# Shaping a nanobody against THEM4

How can one binder suit a surface where charged and oily side chains lie side by side? This site on a bacterial acyl-coenzyme A thioesterase, THEM4, mixes aspartates, lysines and an arginine with leucines and isoleucines. Covering the hydrocarbon is generally favorable, but charged groups that lose their water need polar partners in return.

The target sequence is: MEPEYKGTDSNCFACGTSNQRGLKLKFALIDDHVEARFVPDKDFEGWDNIVHGGIVSTIIDEAMSHAIFRLDGGSVVTAEMTVRFVKPMLVGKPFVVHGKIDGLKGRLIEASASITDQDGNLIAKGTGRFMRVGIDQKLNFS

The starting nanobody is: QVQLQESGGGLVQPGGSLRLSCAASGTIDSKYPNGWYRQAPGKERELVASIYRDGRTLYAESVEGRFTISRDNVKNTLYLQMNSLKPEDTAMYYCRDRKTSSWGQGTQVTVSS

Predicted starting complex, target first:
């Protein structure tokens, strides 16, 4: 069965289907990790035809938080994130981000993510520490 | 649609052991349920243990080394072996199938001297 890629019914900048200015990432749950496939728009560039590093970081952050939502449930906030930029992400080219959970330490959740191009070359990778918030939020997928 | 039923809770003395079971029924793919949660009175439900398809496990730090999650894929049953129980482990324990977001009804664990 092919994986089903979905955004969220929200104003989230990264995955929200309602955010007119957002990235509109669509994530699929693939066993023990999440995946989104995307082609970055020119509106997200920093230098000409190169996606802004902050946007790359947003994609990394979202993949990690989505892995937590889809695999273990609950809402989290980013407490700490480290991103390594390996190669420029080019506007108009296809990429894949994967996100997974690495550790569960009470209210602290550790996760990692990586972005690759269509040839499997690493573009960026990140790790993060996330804090579970006591707020009930539900993601609606569409 | 997946139906989940927990069992195996009860009253136990500190230092004791219990084994919780979570049986899945209904429309089942062979990959279910996959997480144990607990909720003490007046507290939020918290994740206790998760198991992934590749067998990798994650535990809350408060139970690591004392609890063991496992799954029987033939019986579609999730287990939680709880050893060296402490009063702070007292809670209602729930199993969950994260793929369908299905929950069980819960089983009470009470640890008191």
């Amino acid at each position: 069965m092919e994986p089903e890629y979905k955004g969220t019914d929200s104003n989230c900048f990264a995955c929200g289907t309602s955010n007119q200015r957002g990235l509109k990432l669509k994530f699929a749950l693939i066993d023990d990790h999440v995946e989104a496939r995307f082609v970055p728009d020119k509106d997200f560039e920093g230098w000409d035809n190169i996606v802004h590093g902050g946007i790359v970081s947003t994609i990394i952050d979202e993949a990690m938080s989505h892995a937590i939502f889809r695999l273990d449930g609950g809402s989290v906030v980013t407490a700490e994130m480290t991103v390594r930029f390996v190669k420029p992400m080019l506007v108009g080219k296809p990429f894949v981000v994967h996100g997974k959970i690495d550790g569960l330490k009470g209210r602290l959740i550790e996760a990692s993510a990586s972005i690759t191009d269509q040839d499997g070359n690493l573009i960026a990778k990140g790790t993060g520490r996330f804090m579970r918030v006591g707020i009930d939020q539900k993601l609606n997928f569409s | 649609q997946v139906q989940l039923q927990e069992s195996g809770g009860g009253l136990v003395q500190p230092g004791g052991s219990l084994r919780l079971s979570c049986a899945a029924s209904g429309t089942i793919d062979s990959k279910y349920p996959n997480g144990w949660y607990r909720q003490a009175p007046g507290k939020e439900r918290e994740l206790v243990a998760s198991i992934y398809r590749d067998g990798r496990t994650l535990y809350a730090e408060s139970v690591e080394g004392r609890f063991t999650i496992s799954r029987d894929n033939v019986k579609n049953t999730l287990y939680l072996q709880m050893n060296s129980l402490k009063p702070e482990d007292t809670a209602m324990y729930y199993c969950r199938d994260r793929k369908t977001s299905s929950w069980g009804q819960g089983t009470q664990v009470t640890v008191s001297s």

Every structure and binding effect described here is computed, and nothing has been measured. Residues are numbered sequentially along each chain, without an antibody numbering scheme. Each mutant is made from the best design so far, called the template.

At the start, the binder's CDR2 loop sets Tyr52 against target Asp32, pairs Arg53 with target Asp31, and rests Leu58 on target Ile101 and Leu104. In CDR3, Arg98 lies against target Leu71. From the framework, Leu47 meets target Asp72 and Leu104, and Glu44 meets target Gly134.

## S50N and R96Q

What happens when amides replace a CDR2 serine and a CDR3 arginine? S50N with R96Q is expected to reduce affinity. In the template, binder Ser50 has no lasting contact, and Arg96 only grazes target Asp72 and Gly73. The mutant cannot be placed reliably on the target, and these sparse contacts do not explain why. Neither change is kept.

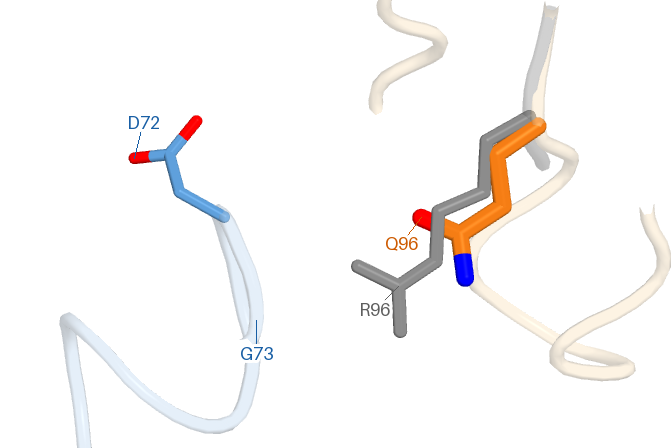
R96Q is shown near target Asp72 and Gly73, with the old side chain gray, the new one orange and target residues blue. In every panel, a dashed line is a polar contact in that particular model; a bond that most other predictions lack is treated as absent in the text.

## Y52F and R98I

How does the binder fare without a hydroxyl in CDR2 and a charge in CDR3? The predicted effect of Y52F with R98I is positive, and this mutant becomes the template.

Binder Phe52 keeps the tyrosine's contact with target Asp32 and adds Asp31. Binder Ile98 lies against target Leu71, as the arginine does, and also reaches Leu29. A branched hydrocarbon plausibly suits two leucines better than a charged side chain, although either change could supply the gain.

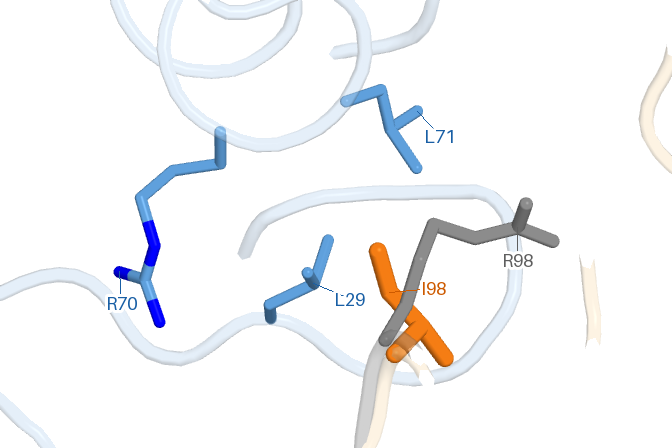
R98I is shown with target Leu29, Arg70 and Leu71.

## F52L and R96K

Can leucine stand in for phenylalanine, and lysine for arginine? F52L with R96K is expected to reduce affinity sharply. In the template, binder Phe52 covers target Asp31 and Asp32, while Arg96 now hydrogen-bonds to the backbone of target Arg70 and Leu71. Leucine lacks the flat ring, and lysine lacks arginine's spread of hydrogen-bond donors. Either loss might explain why no dependable complex emerges.

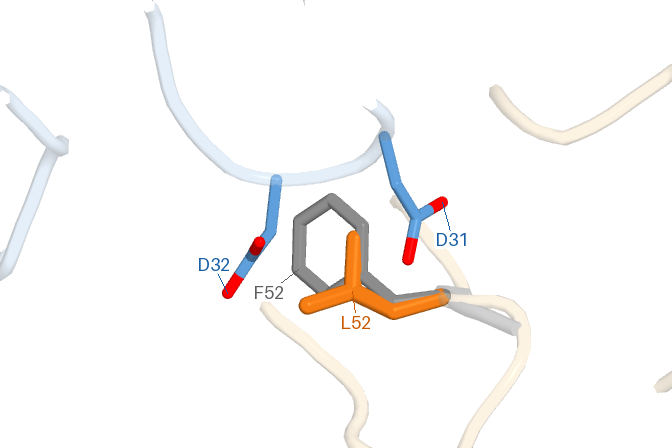
F52L is shown beside target Asp31 and Asp32.

## K31Y and R96F

What if two positive side chains become aromatic? K31Y with R96F has a large negative predicted effect. Binder Lys31, in CDR1, makes no steady contact, but phenylalanine at 96 cannot reproduce the arginine's hydrogen bonds to target Arg70 and Leu71. That makes R96F the likelier cause, though the mutant's binding geometry is too uncertain to inspect.

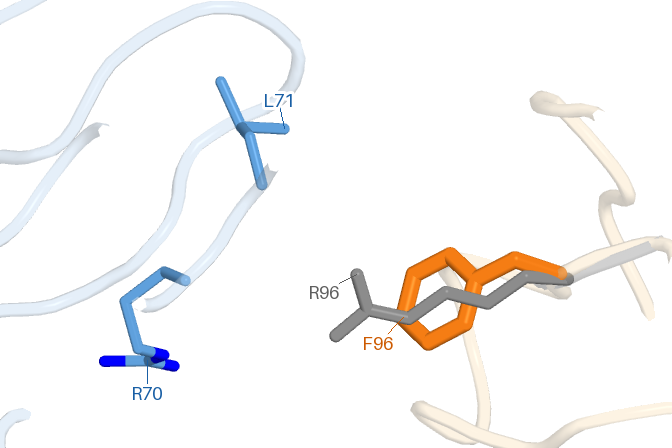
R96F is shown beside target Arg70 and Leu71.

## R53K, R56K and L58S

How does CDR2 respond to two lysines and a serine? Together, R53K, R56K and L58S are expected to reduce affinity greatly, leaving no trustworthy bound model. In the template, binder Arg53 touches target Asp31 and makes a backbone hydrogen bond to it, Arg56 forms a salt bridge with target Asp32, and Leu58 covers target Ile101 and Leu104. Serine is probably too small and polar for that oily pair, but the lysines may contribute too.

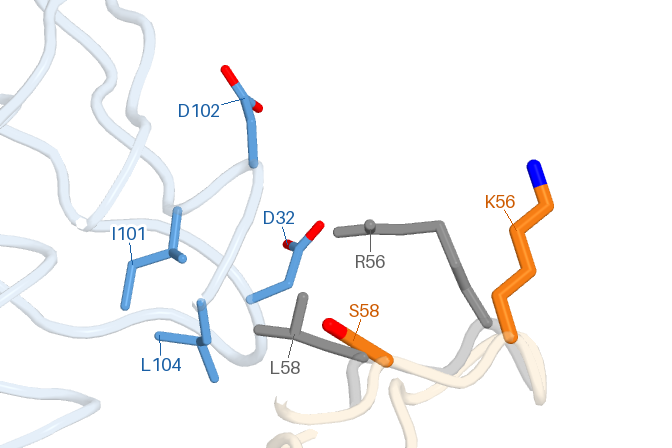
L58S and R56K are shown with target Asp32, Ile101, Asp102 and Leu104.

## L58F and Y59H

Would different rings suit this stretch of CDR2? The predicted effect of L58F with Y59H is strongly negative. Binder Leu58 sits against target Ile101 and Leu104, whereas Tyr59 only brushes the latter. The mutant has no clear placement. Because phenylalanine is also hydrophobic, shape may matter at 58, although the histidine's effect cannot be separated out.

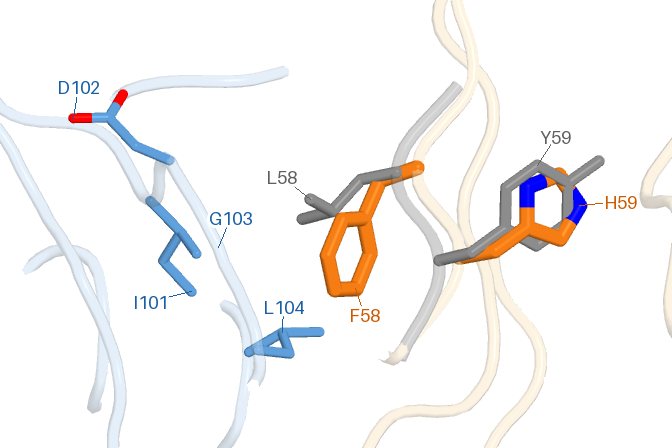
L58F and Y59H are shown along target Ile101 through Leu104.

## L58N and R96W

What comes of an amide at 58 and an indole at 96? A large reduction in affinity is expected from L58N with R96W, and no convincing complex is found. Asparagine puts a polar group where the binder's leucine meets target Ile101 and Leu104. Tryptophan puts a rigid, bulky ring where a flexible arginine reaches the backbone of target Arg70 and Leu71. Both could be mismatches.

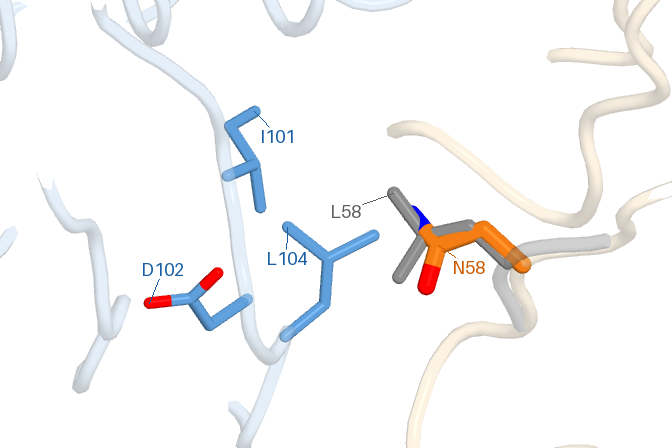
L58N is shown with target Ile101, Asp102 and Leu104.

## R56N, L58S and Y59L

What happens when three CDR2 side chains shrink? For R56N, L58S and Y59L, the predicted effect is strongly negative. Neutral asparagine cannot keep binder Arg56's salt bridge to target Asp32, and serine offers little to target Ile101 and Leu104. These losses seem weightier than binder Tyr59's glancing contact, but there is no reliable mutant structure to confirm it.

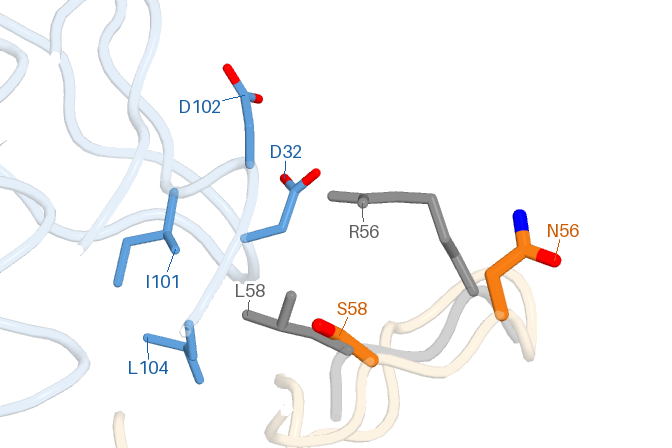
L58S and R56N are shown with target Asp32, Ile101, Asp102 and Leu104.

## D54S

What does exchanging a CDR2 carboxylate for a hydroxyl do? D54S is expected to enhance affinity greatly, and the mutant becomes the template.

Binder Asp54 hardly touches target Asp31, and both are negatively charged. Ser54 makes hydrogen bonds to that aspartate through both backbone and side chain. This single change earns the credit, probably because it replaces repulsion with a small donor that fits. Nearby, binder Arg56 gains a hydrogen bond to the backbone of target Ile101. It also comes close to the like charge of target Lys100, a possible cost that appears to be outweighed.

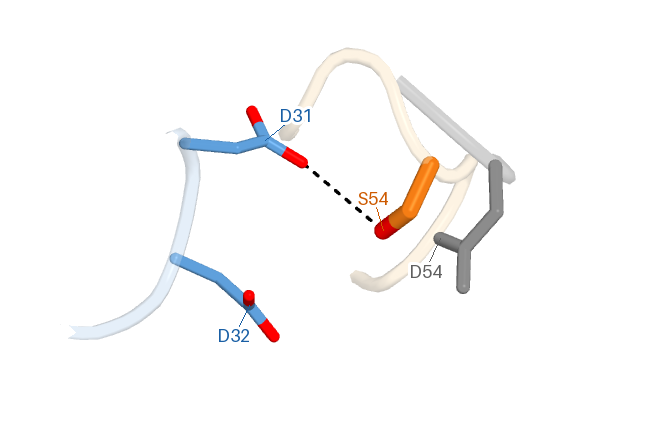
D54S is shown beside target Asp31 and Asp32.

## F52Y, L58Y and R96G

How do two tyrosines and a glycine fare? F52Y, L58Y and R96G have a large negative predicted effect, and the bound arrangement becomes uncertain. Binder Phe52 now touches target Leu71 as well as Asp31 and Asp32, though the starting design accommodates tyrosine there. Tyrosine at 58 may crowd target Ile101 and Leu104. Glycine removes the side chain of binder Arg96, which in this template only skims target Arg70, Leu71 and Asp72. No one change can be singled out.

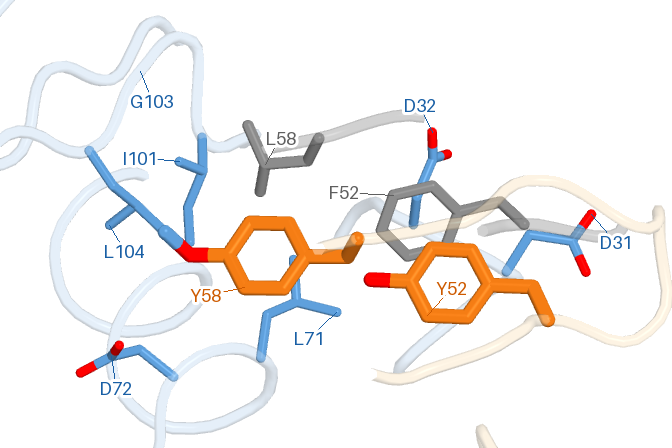
F52Y and L58Y are shown with target residues including Asp31, Asp32, Leu71, Ile101 and Leu104.

## S54T and I98F

Does extra bulk at 54 and 98 make a difference? S54T with I98F is expected to leave affinity about unchanged, so the template stays. Binder Thr54 loses serine's hydrogen bonds and merely grazes target Asp31, while Phe98 rests on target Leu71 as the isoleucine does. The changes might offset each other, but the contacts do not show what compensates for the lost bonds.

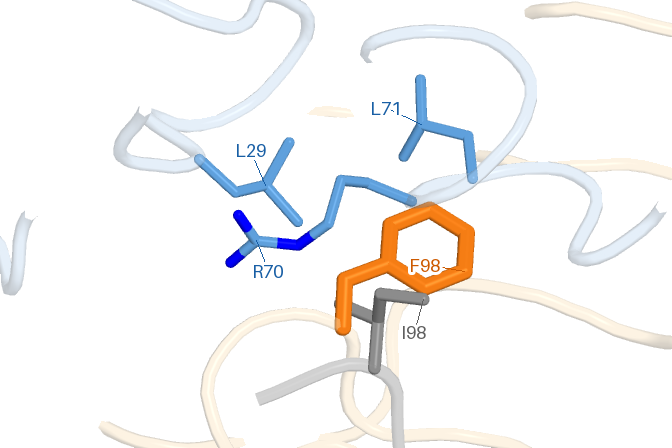
I98F is shown with target Leu29, Arg70 and Leu71.

## R53K, T57R and Y59K

What follows from making CDR2 more positively charged? R53K, T57R and Y59K together are expected to enhance affinity, and all three pass into the template.

Locally, little differs. Binder Lys53 keeps the backbone hydrogen bond to target Asp31, position 57 still has no lasting contact, and position 59 still brushes target Leu104. Elsewhere, binder Leu47 gains a backbone hydrogen bond to target Asp72. A subtle repositioning or longer-range attraction to the target's aspartates could account for the gain.

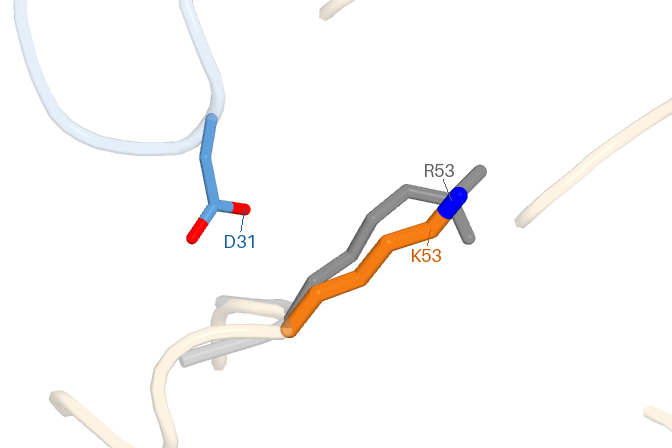
R53K is shown beside target Asp31.

## P33A

Does it matter whether CDR1 carries proline or alanine? The predicted effect of P33A is negative. Neither residue at binder position 33 holds a contact with the target, so the interface offers no direct explanation. Proline restricts the backbone and may help keep the loop in a useful shape.

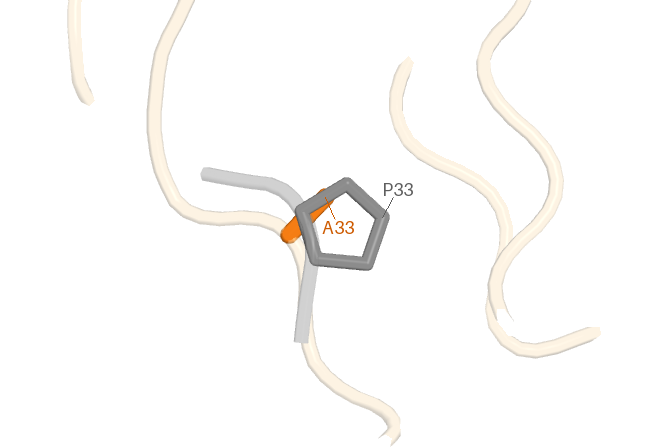
P33A is shown, with no target residue near enough to draw.

## Y32N and S101M

What about asparagine in CDR1 and methionine in CDR3? Y32N with S101M is expected to reduce affinity. Neither binder position engages the target steadily before or after, and binder Ile98 even regains a contact with target Leu29. The contacts leave this result unexplained, though altered loop shape is one possibility.

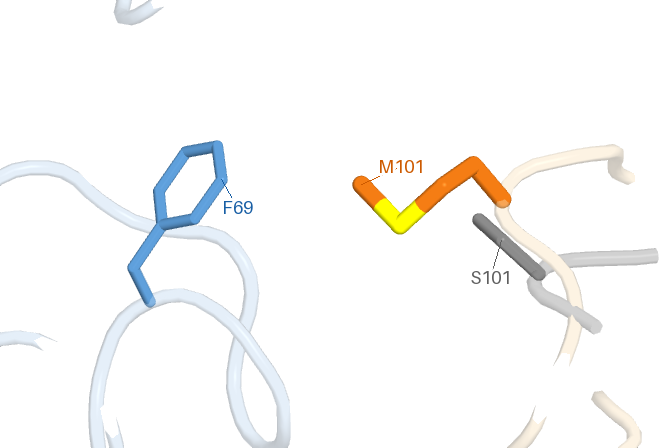
S101M is shown near target Phe69.

## F52L

How does leucine at 52 fare by itself? F52L is expected to reduce affinity severely. Binder Phe52 spans target Asp31, Asp32 and Leu71, whereas the leucine mutant finds no well-defined position on the target. Here the effect belongs to one change. It suggests that hydrophobicity alone is insufficient and that the broad, flat ring is what fits.

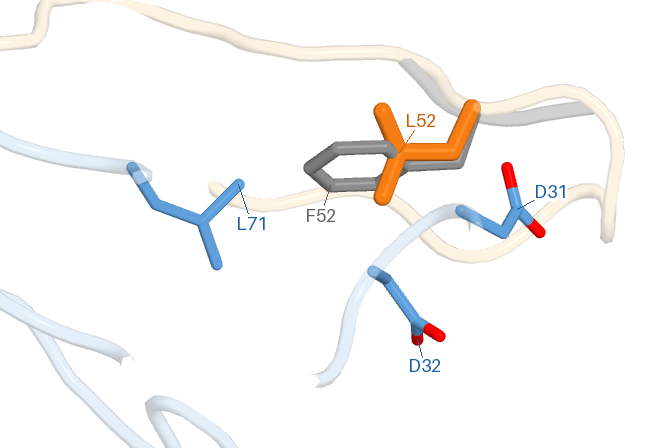
F52L is shown with target Asp31, Asp32 and Leu71.

## F52I, L58F and R96G

Can the ring move from 52 to 58 while 96 becomes glycine? The predicted effect of F52I, L58F and R96G is strongly negative, with no credible complex. The binder loses its ring against target Asp31, Asp32 and Leu71, its leucine against target Ile101, and its arginine's hydrogen bonds to target Arg70 and Leu71. Judging from F52L, losing the ring might be enough, but all three changes could contribute.

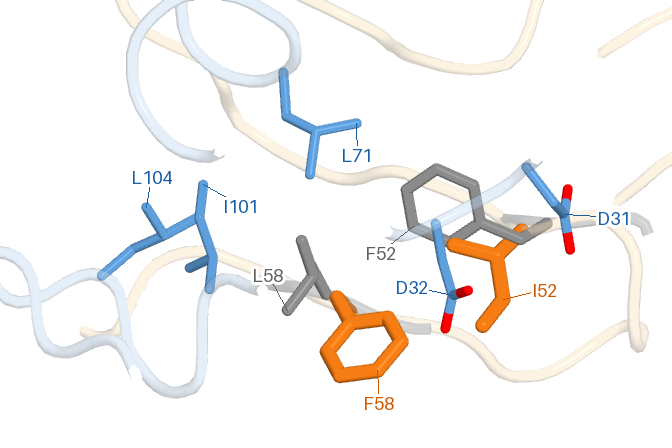
F52I and L58F are shown with target Asp31, Asp32, Leu71, Ile101 and Leu104.

## The resulting design and what THEM4 asks of a binder

The best design carries Y52F, R53K, D54S, T57R, Y59K and R98I. It is expected to have much higher affinity than the start, and its interface is modelled with confidence.

Its sequence is: QVQLQESGGGLVQPGGSLRLSCAASGTIDSKYPNGWYRQAPGKERELVASIFKSGRRLKAESVEGRFTISRDNVKNTLYLQMNSLKPEDTAMYYCRDIKTSSWGQGTQVTVSS

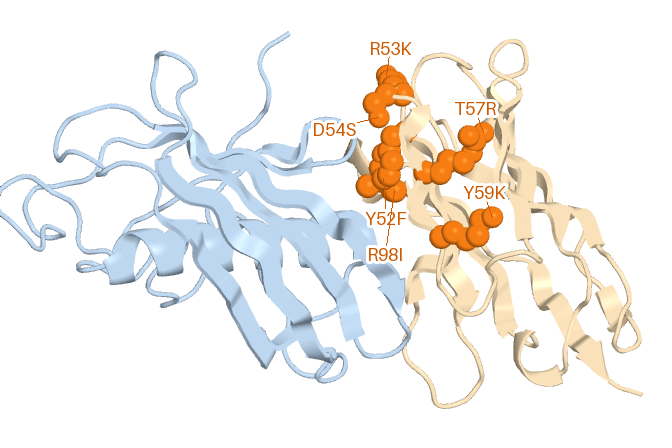
The whole complex is shown with the target pale blue, the binder pale orange and side chains that differ from the start as orange spheres.

The predictions favor a CDR2 fitted to target Asp31 and Asp32. The clearest evidence supports an aromatic ring at binder position 52 and a small, neutral hydrogen-bond donor at 54. Binder position 53 contributes through its backbone, while Arg56 links target Asp32 with the backbone of Ile101.

They also favor leucine at binder position 58 against target Ile101, arginine at 96 for the backbone of target Arg70 and Leu71, and a hydrophobic side chain at 98 against target Leu71. These preferences, like the one for extra positive charge in CDR2, rest on combined changes and are less certain. The framework completes the modelled interface: binder Tyr37 meets target Leu71 and Asp72, Leu47 meets target Asp72 and Leu104, Glu44 meets target Ile135, and Glu61 meets target Leu104 and Lys105.

The predictions argue against a negative charge at binder position 54, an aliphatic replacement at 52, and combinations that disturb Leu58 or Arg96. They also favor keeping binder Pro33, even though it makes no steady contact with the target.